A binder at this site must cover exposed hydrophobic side chains on a helix and a neighboring strand while accommodating the charged residues around them. The target is a nucleoside triphosphate pyrophosphatase from Rhodospirillales, and the binder is a nanobody. All structures and binding effects here are computed, not observed.

Target sequence: MKNQAPEIILASASKSRKLLLKNAGLNFRVETSNLDEKQLKKDMEGTPVESLVLRLASAKAEVVYQTNKKSLIIGADQMLECENTLYDKPTDYSDAFEHLKKLQGKMHRLITGVCIIYHGEVIWTFVDQVSLEMRSLSDKFINEYLEIVGPEIFSTVGSYRLEGHGAQLFNHVTGDFFTVLGLPVLPLLTFLRAKNFMVS

Starting nanobody: QVQLQESGGGLVQAGGSLRLSCAASGTISRIIYTGWYRQAPGKEREFVATILRNGLEYYADSVKGRFTISRDNAKNTVYLQMNSLKPEDTAVYYCAVNVAGSRSTQYWGQGTQVTVSS

Predicted complex (target, then binder):
């Protein structure tokens, strides 16, 4: 008799997260949420970033769960912290330029949270971080970089994708590569296998 | 719906210890993290410590090395062990839990007074 593996839904609009799970061979679909993230962040002022990313991940999963109650729902969120300042995705090229100006020559962290909801319960959470050392960047380099990358820069915190042209920005990265890209894939798949939601 | 029952506050001399408890009941399967906060007279409520569902712990700088948060899953209880207490630690301490939800769904305890005499 085959396992009673549930339908798996990724509650994220992130193309990077979708690609990570697709390339890892997970059978899933995507459904996005209409979550008011700005309001949640305001409600959680003074909360550690690790708690905030987990709260946002769980909120994204919950919205999708409400219309998919038989499915296993994976929510995720990622934030960038540099010198106690949190950064969102840039809103335009000027904002992206200012983000890179503030990040260049410094260390920053990407903090990623994951929450799985199944049968109305939180059955797994995970928080991971990576540290990234951005090299010094001239204004000329930043402008040329942004021109080359184009509009996709607006879909990622920190105005970079490490797996692409963003590799030119860094001296050193400490931590899990998949986590930089938006999901801690290895712990996630390990959990799914341990619960028989995937073949082990 | 989560109900919280706090205990363990009181009066203690500087250098002493107290252990606060926060027992959770109700729909606890949706809790994603539990935290302790405190509010001194005339000050804003401030973060003290949190324990995530996966067991990771985070502390305010002012309490690192002195306070320890922990969880007993069998009792659904989160503890705050407060050692080397200082008069500056005097405050009402609040337990709060956050549950999965599309909006902020945070439940607070009633608060328990901790007073540290010099």
């Amino acid at each position: 008799m085959k396992n009673q593996a549930p339908e798996i839904i990724l509650a994220s609009a992130s193309k990077s997260r979708k690609l990570l799970l697709k390339n890892a061979g997970l059978n899933f679909r995507v459904e996005t949420s209409n979550l008011d993230e700005k309001q949640l962040k305001k409600d959680m002022e003074g909360t550690p970033v690790e708690s905030l990313v987990l709260r946002l991940a769980s909120a994204k999963a919950e919205v999708v769960y409400q219309t998919n109650k038989k499915s296993l729902i994976i929510g995720a969120d990622q934030m960038l912290e540099c010198e106690n300042t949190l950064y969102d995705k840039p809103t335009d090229y000027s904002d992206a330029f200012e983000h890179l100006k503030k990040l260049q020559g410094k260390m920053h962290r990407l903090i990623t949270g994951v929450c799985i909801i199944y049968h109305g319960e939180v059955i797994w959470t995970f928080v991971d971080q990576v540290s990234l050392e951005m090299r010094s960047l001239s204004d000329k380099f930043i402008n040329e970089y942004l021109e080359i990358v184009g509009p996709e820069i607006f879909s990622t915190v920190g105005s970079y994708r490490l797996e692409g042209h963003g590799a030119q920005l860094f001296n050193h990265v400490t931590g899990d590569f998949f986590t930089v890209l938006g999901l801690p894939v290895l712990p996630l798949l390990t959990f799914l296998r341990a619960k028989n939601f995937m073949v082990s | 719906q989560v109900q919280l029952q706090e205990s363990g506050g009181g009066l203690v001399q500087a250098g002493g210890s107290l252990r606060l408890s926060c027992a959770a009941s109700g729909t606890i399967s949706r809790i994603i993290y539990t935290g302790w906060y405190r509010q001194a007279p005339g000050k804003e409520r401030e973060f003290v410590a949190t324990i995530l569902r996966n067991g990771l712990e985070y502390y305010a700088d002012s309490v690192k090395g002195r306070f320890t948060i922990s969880r007993d899953n069998a009792k659904n209880t989160v503890y705050l062990q407060m050692n080397s207490l200082k008069p500056e630690d005097t405050a009402v301490y609040y337990c709060a839990v956050n549950v999965a939800g599309s909006r902020s769904t945070q439940y607070w305890g009633q608060g328990t007074q901790v007073t540290v005499s010099s």

Numbering is sequential along each chain, with no antibody scheme. Each round alters the incumbent, the best design so far.

## Round 1

Problem: If the Y58H+R103T variant were made, would it be predicted to lose grip on the target?

Solution: No, its predicted grip stays about the same, and the incumbent stands. In CDR2, H58 keeps tyrosine's packing against target E50, hydrogen-bonds to it and reaches target P48. In CDR3, T103 preserves a backbone hydrogen bond to target R55, which needs no particular side chain. Binder N98 also bonds to R55, yet the additions bring no net gain.

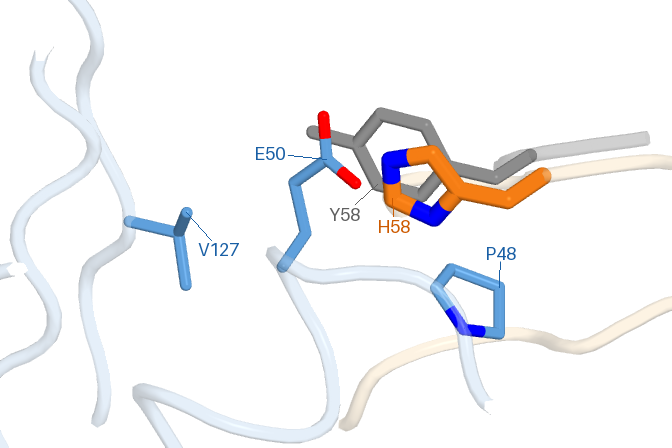
Y58H near target P48, E50 and V127, with the old side chain gray, the new one orange and target residues blue. Throughout, dashed lines are the polar contacts of just the one model drawn; the text follows the consensus of the predictions, so the two can differ.

## Round 2

Problem: Give a verdict on R30V+Y33L: tighter, looser or the same predicted binding?

Solution: Far looser, by prediction, so both changes are dropped. These CDR1 substitutions leave no reliable pose. Valine cannot reproduce R30's salt bridge to target E62 or its hydrogen bond to the target G120 backbone. Y33 had rested against target M44 and S51, and the blame cannot be divided.

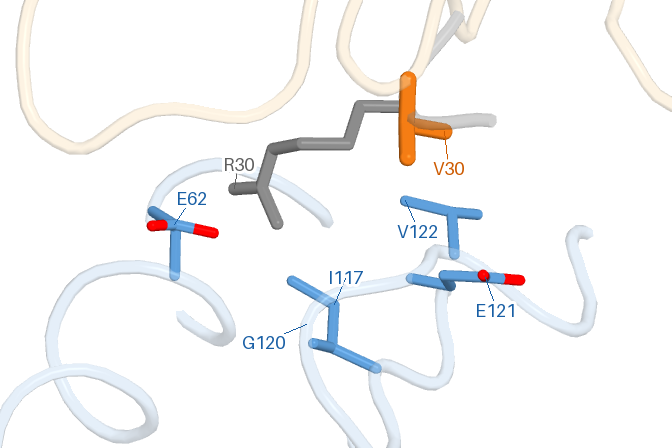
R30V near target E62, G120 and E121.

## Round 3

Problem: Is L56Y predicted to harm binding?

Solution: Yes, it is likely harmful and is set aside. L56 in CDR2 only grazes target V127, and the tyrosine variant cannot be placed with confidence. The ring may be too bulky, but so faint a contact explains little.

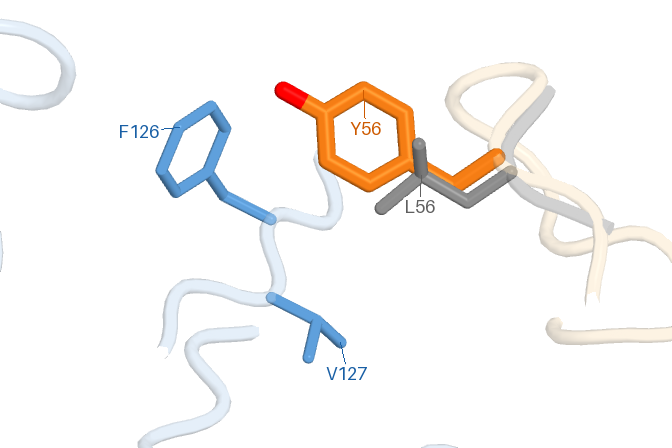
L56Y beside target F126 and V127.

## Round 4

Problem: Would Y33T be expected to bind more weakly than the incumbent, or more strongly?

Solution: Probably neither; the predictions are roughly equal, and Y33 stays. The shorter threonine keeps target S51 but loses M44. Binder L52 picks up target E50, while binder I32 slips off target L54. The aromatic ring appears dispensable.

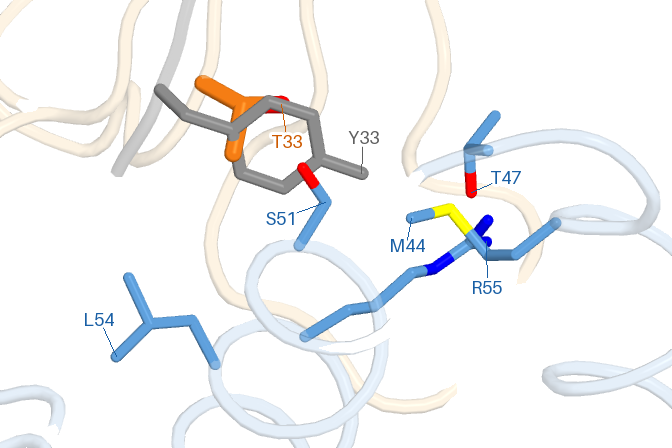
Y33T among target M44, S51 and R55.

## Round 5

Problem: True or false: I32V would cost the binder some predicted binding.

Solution: True, much predicted binding is lost, and I32 stays. This CDR1 isoleucine nestles among target L54, R55, S58 and V122, between helix and strand. Valine yields no dependable pose, suggesting that one carbon fewer leaves this space underfilled.

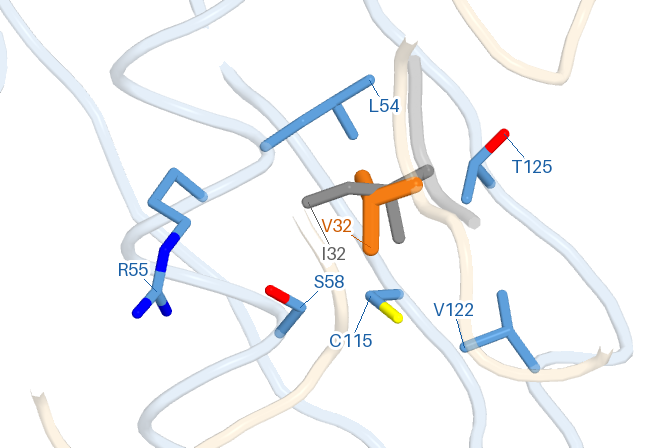
I32V among target L54, R55, S58 and V122.

## Round 6

Problem: How does predicted binding shift, if at all, with I32Y?

Solution: It shifts sharply downward in the model, and the change is discarded. Again the complex has no trustworthy arrangement. Tyrosine probably overfills the space beside target L54 and V122. With smaller and larger residues both faring badly, the fit looks precise.

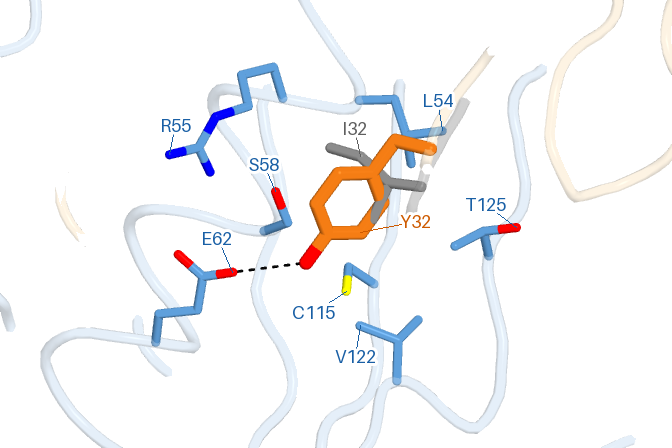
I32Y among target L54, S58, V122 and T125.

## Round 7

Problem: If the Y58L variant were made, would its predicted grip loosen?

Solution: No, it is predicted to tighten greatly, and this becomes the incumbent. Tyrosine lay against target E50; leucine meets both E50 and P48, and binder L52 and L56 also settle onto E50. Histidine reached P48 in round 1 without a net gain, so the benefit may come from three leucines fitting together over the proline and the glutamate's carbon chain.

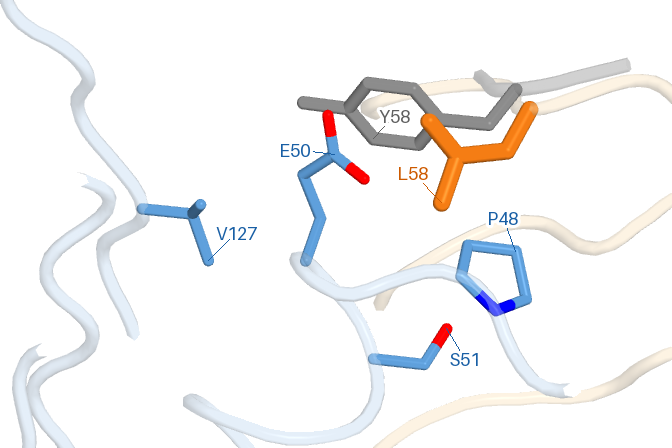
Y58L near target P48, E50 and S51.

## Round 8

Problem: What is the predicted verdict on G101S: tighter, looser or the same?

Solution: Tighter, by prediction, so S101 joins the incumbent. Glycine and serine make the same backbone hydrogen bond from CDR3 to target R55, leaving the gain unexplained by contacts. Serine may restrain the loop while adding little bulk.

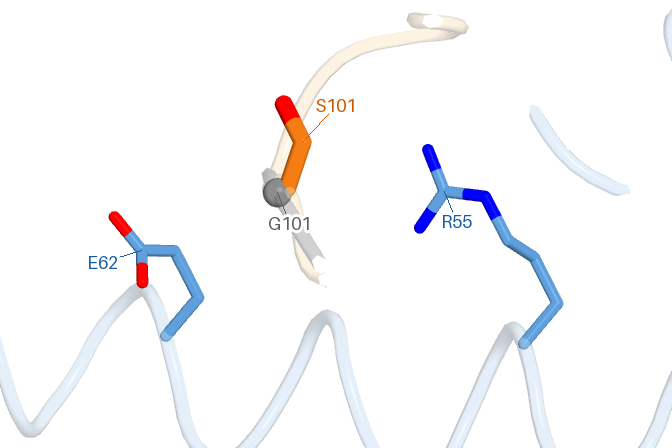
G101S near target R55 and E62.

## Round 9

Problem: Is Y33R likely to hurt predicted binding?

Solution: Yes, it is likely very harmful, and tyrosine remains. The model finds no convincing pose to replace Y33's packing on target M44 and S51. Since threonine was tolerated, losing the ring is an unlikely cause. A long, positive side chain near target R55 is more suspect.

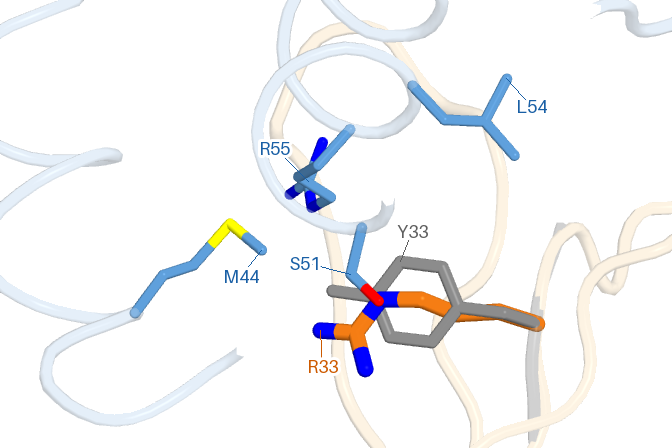
Y33R laid onto the earlier design's pose, near target M44, S51 and R55.

## Round 10

Problem: Would N54D+N98D be expected to bind more weakly or more strongly than the incumbent?

Solution: More strongly, most likely, and both changes carry forward. In CDR2, D54 retains asparagine's backbone hydrogen bond to target T125, and adds packing on target F126 and a hydrogen bond to the V127 backbone. In CDR3, D98 merely brushes target R55, as N98 did, while binder V99 gains a backbone bond to it. Better strand contact or attraction to the arginine could each help; neither change is tested alone.

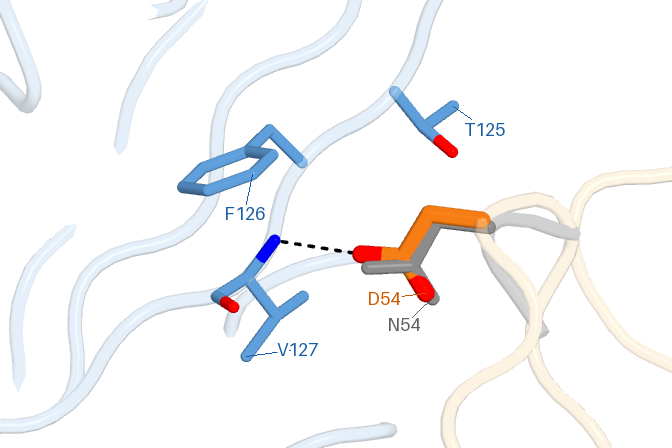
N54D along target T125, F126 and V127.

## Round 11

Problem: True or false: S101Y+T105Q would cost some predicted binding.

Solution: True, predicted binding falls, and the pair is dropped. Y101 keeps the backbone hydrogen bond to target R55 and adds one to E62, while position 105 stays at the fringe of R55. Binder Y33 regains target M44, but binder V99 loses its bond to R55. Added bulk may disturb CDR3, though this round cannot separate the changes.

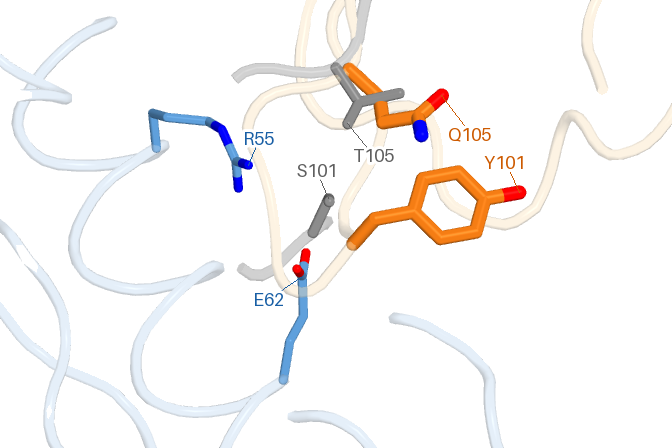
S101Y+T105Q near target R55 and E62.

## Round 12

Problem: Does S102A move predicted binding, and if so, which way?

Solution: It hardly moves in the model, so S102 stays. Either residue at this CDR3 position only skims target L35, L40, A59, E62 and V63. The hydroxyl seems to contribute little.

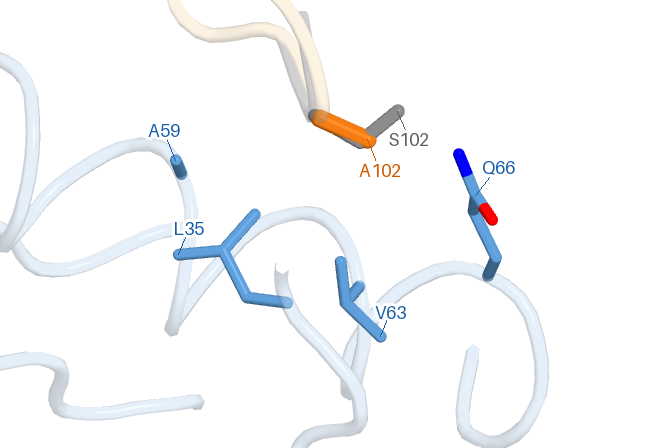
S102A near target L35, A59 and V63.

## Round 13

Problem: Would T105Q alone be predicted to loosen the binder's grip?

Solution: No, the predicted grip is about the same, and the incumbent holds. Threonine and glutamine both make only glancing contact with target R55. This points to S101Y as the likely liability in round 11.

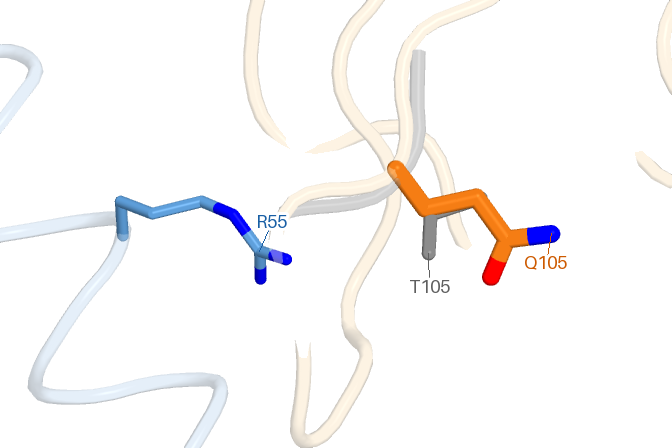
T105Q beside target R55.

## Round 14

Problem: Give a verdict on D98E: is predicted binding tighter, looser or the same?

Solution: About the same, by prediction, and D98 is kept. The longer glutamate reaches target R55, packing against it and forming a salt bridge. Binder Y33 regains target M44, but binder V99 loses its bond to R55. These trades may cancel, and an exposed salt bridge often adds little because water competes for both charges.

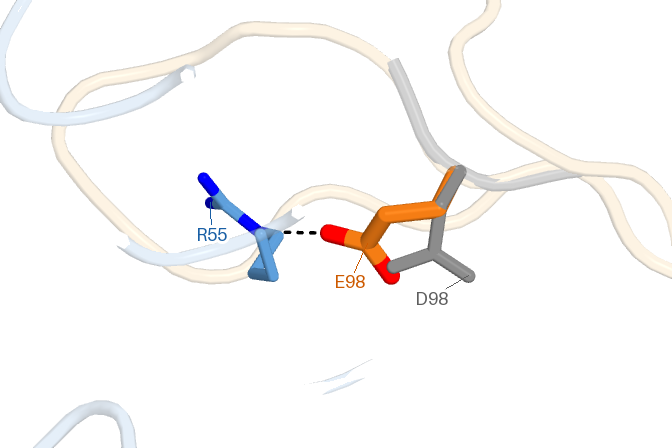
D98E beside target R55.

## Round 15

Problem: Is S101D expected to harm binding?

Solution: Yes, it is likely harmful, so serine remains. The backbone bond to target R55 survives, and binder R30 and S104 gain contacts with target G120 and D43, respectively. However, binder D54 leaves target F126 and binder V99 loses R55. Repulsion from target E62 is plausible; together with the tyrosine result, this suggests that position 101 prefers something small and neutral.

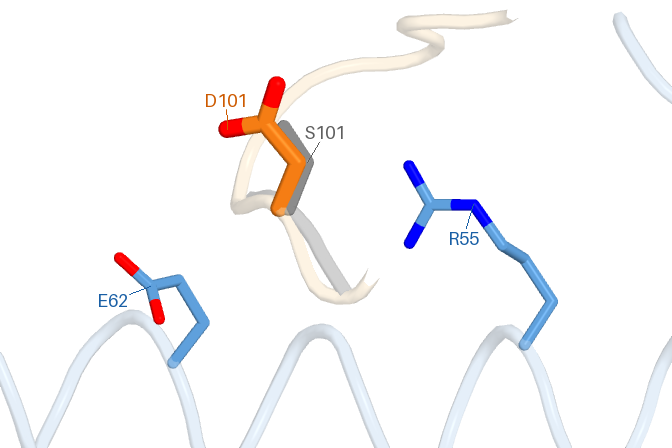
S101D near target R55 and E62.

## Round 16

Problem: Would R30D be predicted to bind more weakly or more strongly than the incumbent?

Solution: Far more weakly, most likely, and R30 stays. No credible pose emerges. Aspartate gives up the salt bridge to target E62 and the hydrogen bond to target G120, and probably faces repulsion from E62 and E121. This supports R30V contributing to round 2's loss without clearing Y33L.

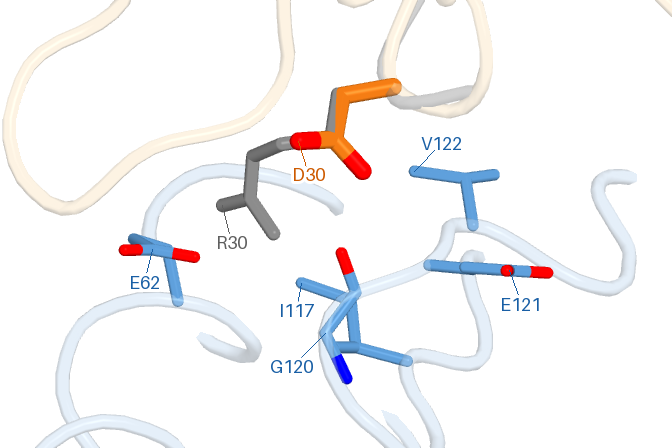
R30D laid onto the earlier design's pose, near target E62, G120 and E121.

## What the target wants

The best design carries N54D+Y58L+N98D+G101S. It is predicted to bind far better than the start, with a confidently modelled interface.

Final nanobody: QVQLQESGGGLVQAGGSLRLSCAASGTISRIIYTGWYRQAPGKEREFVATILRDGLELYADSVKGRFTISRDNAKNTVYLQMNSLKPEDTAVYYCAVDVASSRSTQYWGQGTQVTVSS

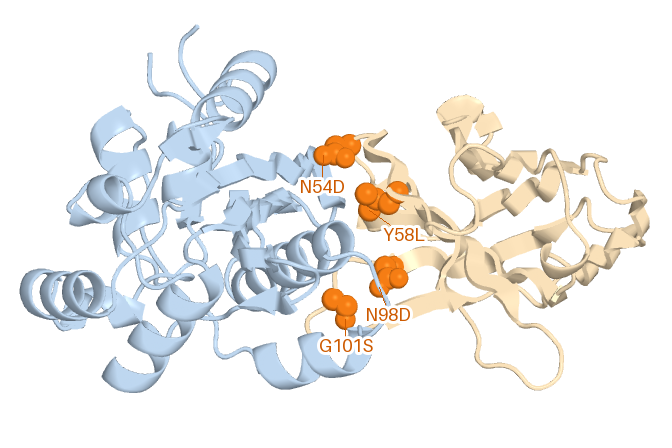
The final complex, with the target pale blue, the binder pale orange and side chains that differ from the start as orange spheres.

In CDR1, the predictions favor arginine at 30 facing target E62, and isoleucine at 32 between helix and strand. In CDR2, they favor leucine at 58 over target P48 and E50, supported by binder L52 and L56. Binder S29, R53 and D54 hydrogen-bond along the target strand, with D54 favored only as a pair with D98. CDR3 holds target R55 through its backbone and does best with a small, neutral serine at 101.

The predictions disfavor reversing the charge at binder position 30, resizing 32, arginine at 33, tyrosine at 56, and bulk or negative charge at 101. The modest changes tried at 102 and 105 matter little, and an extra hydrogen bond or salt bridge does not by itself improve predicted binding.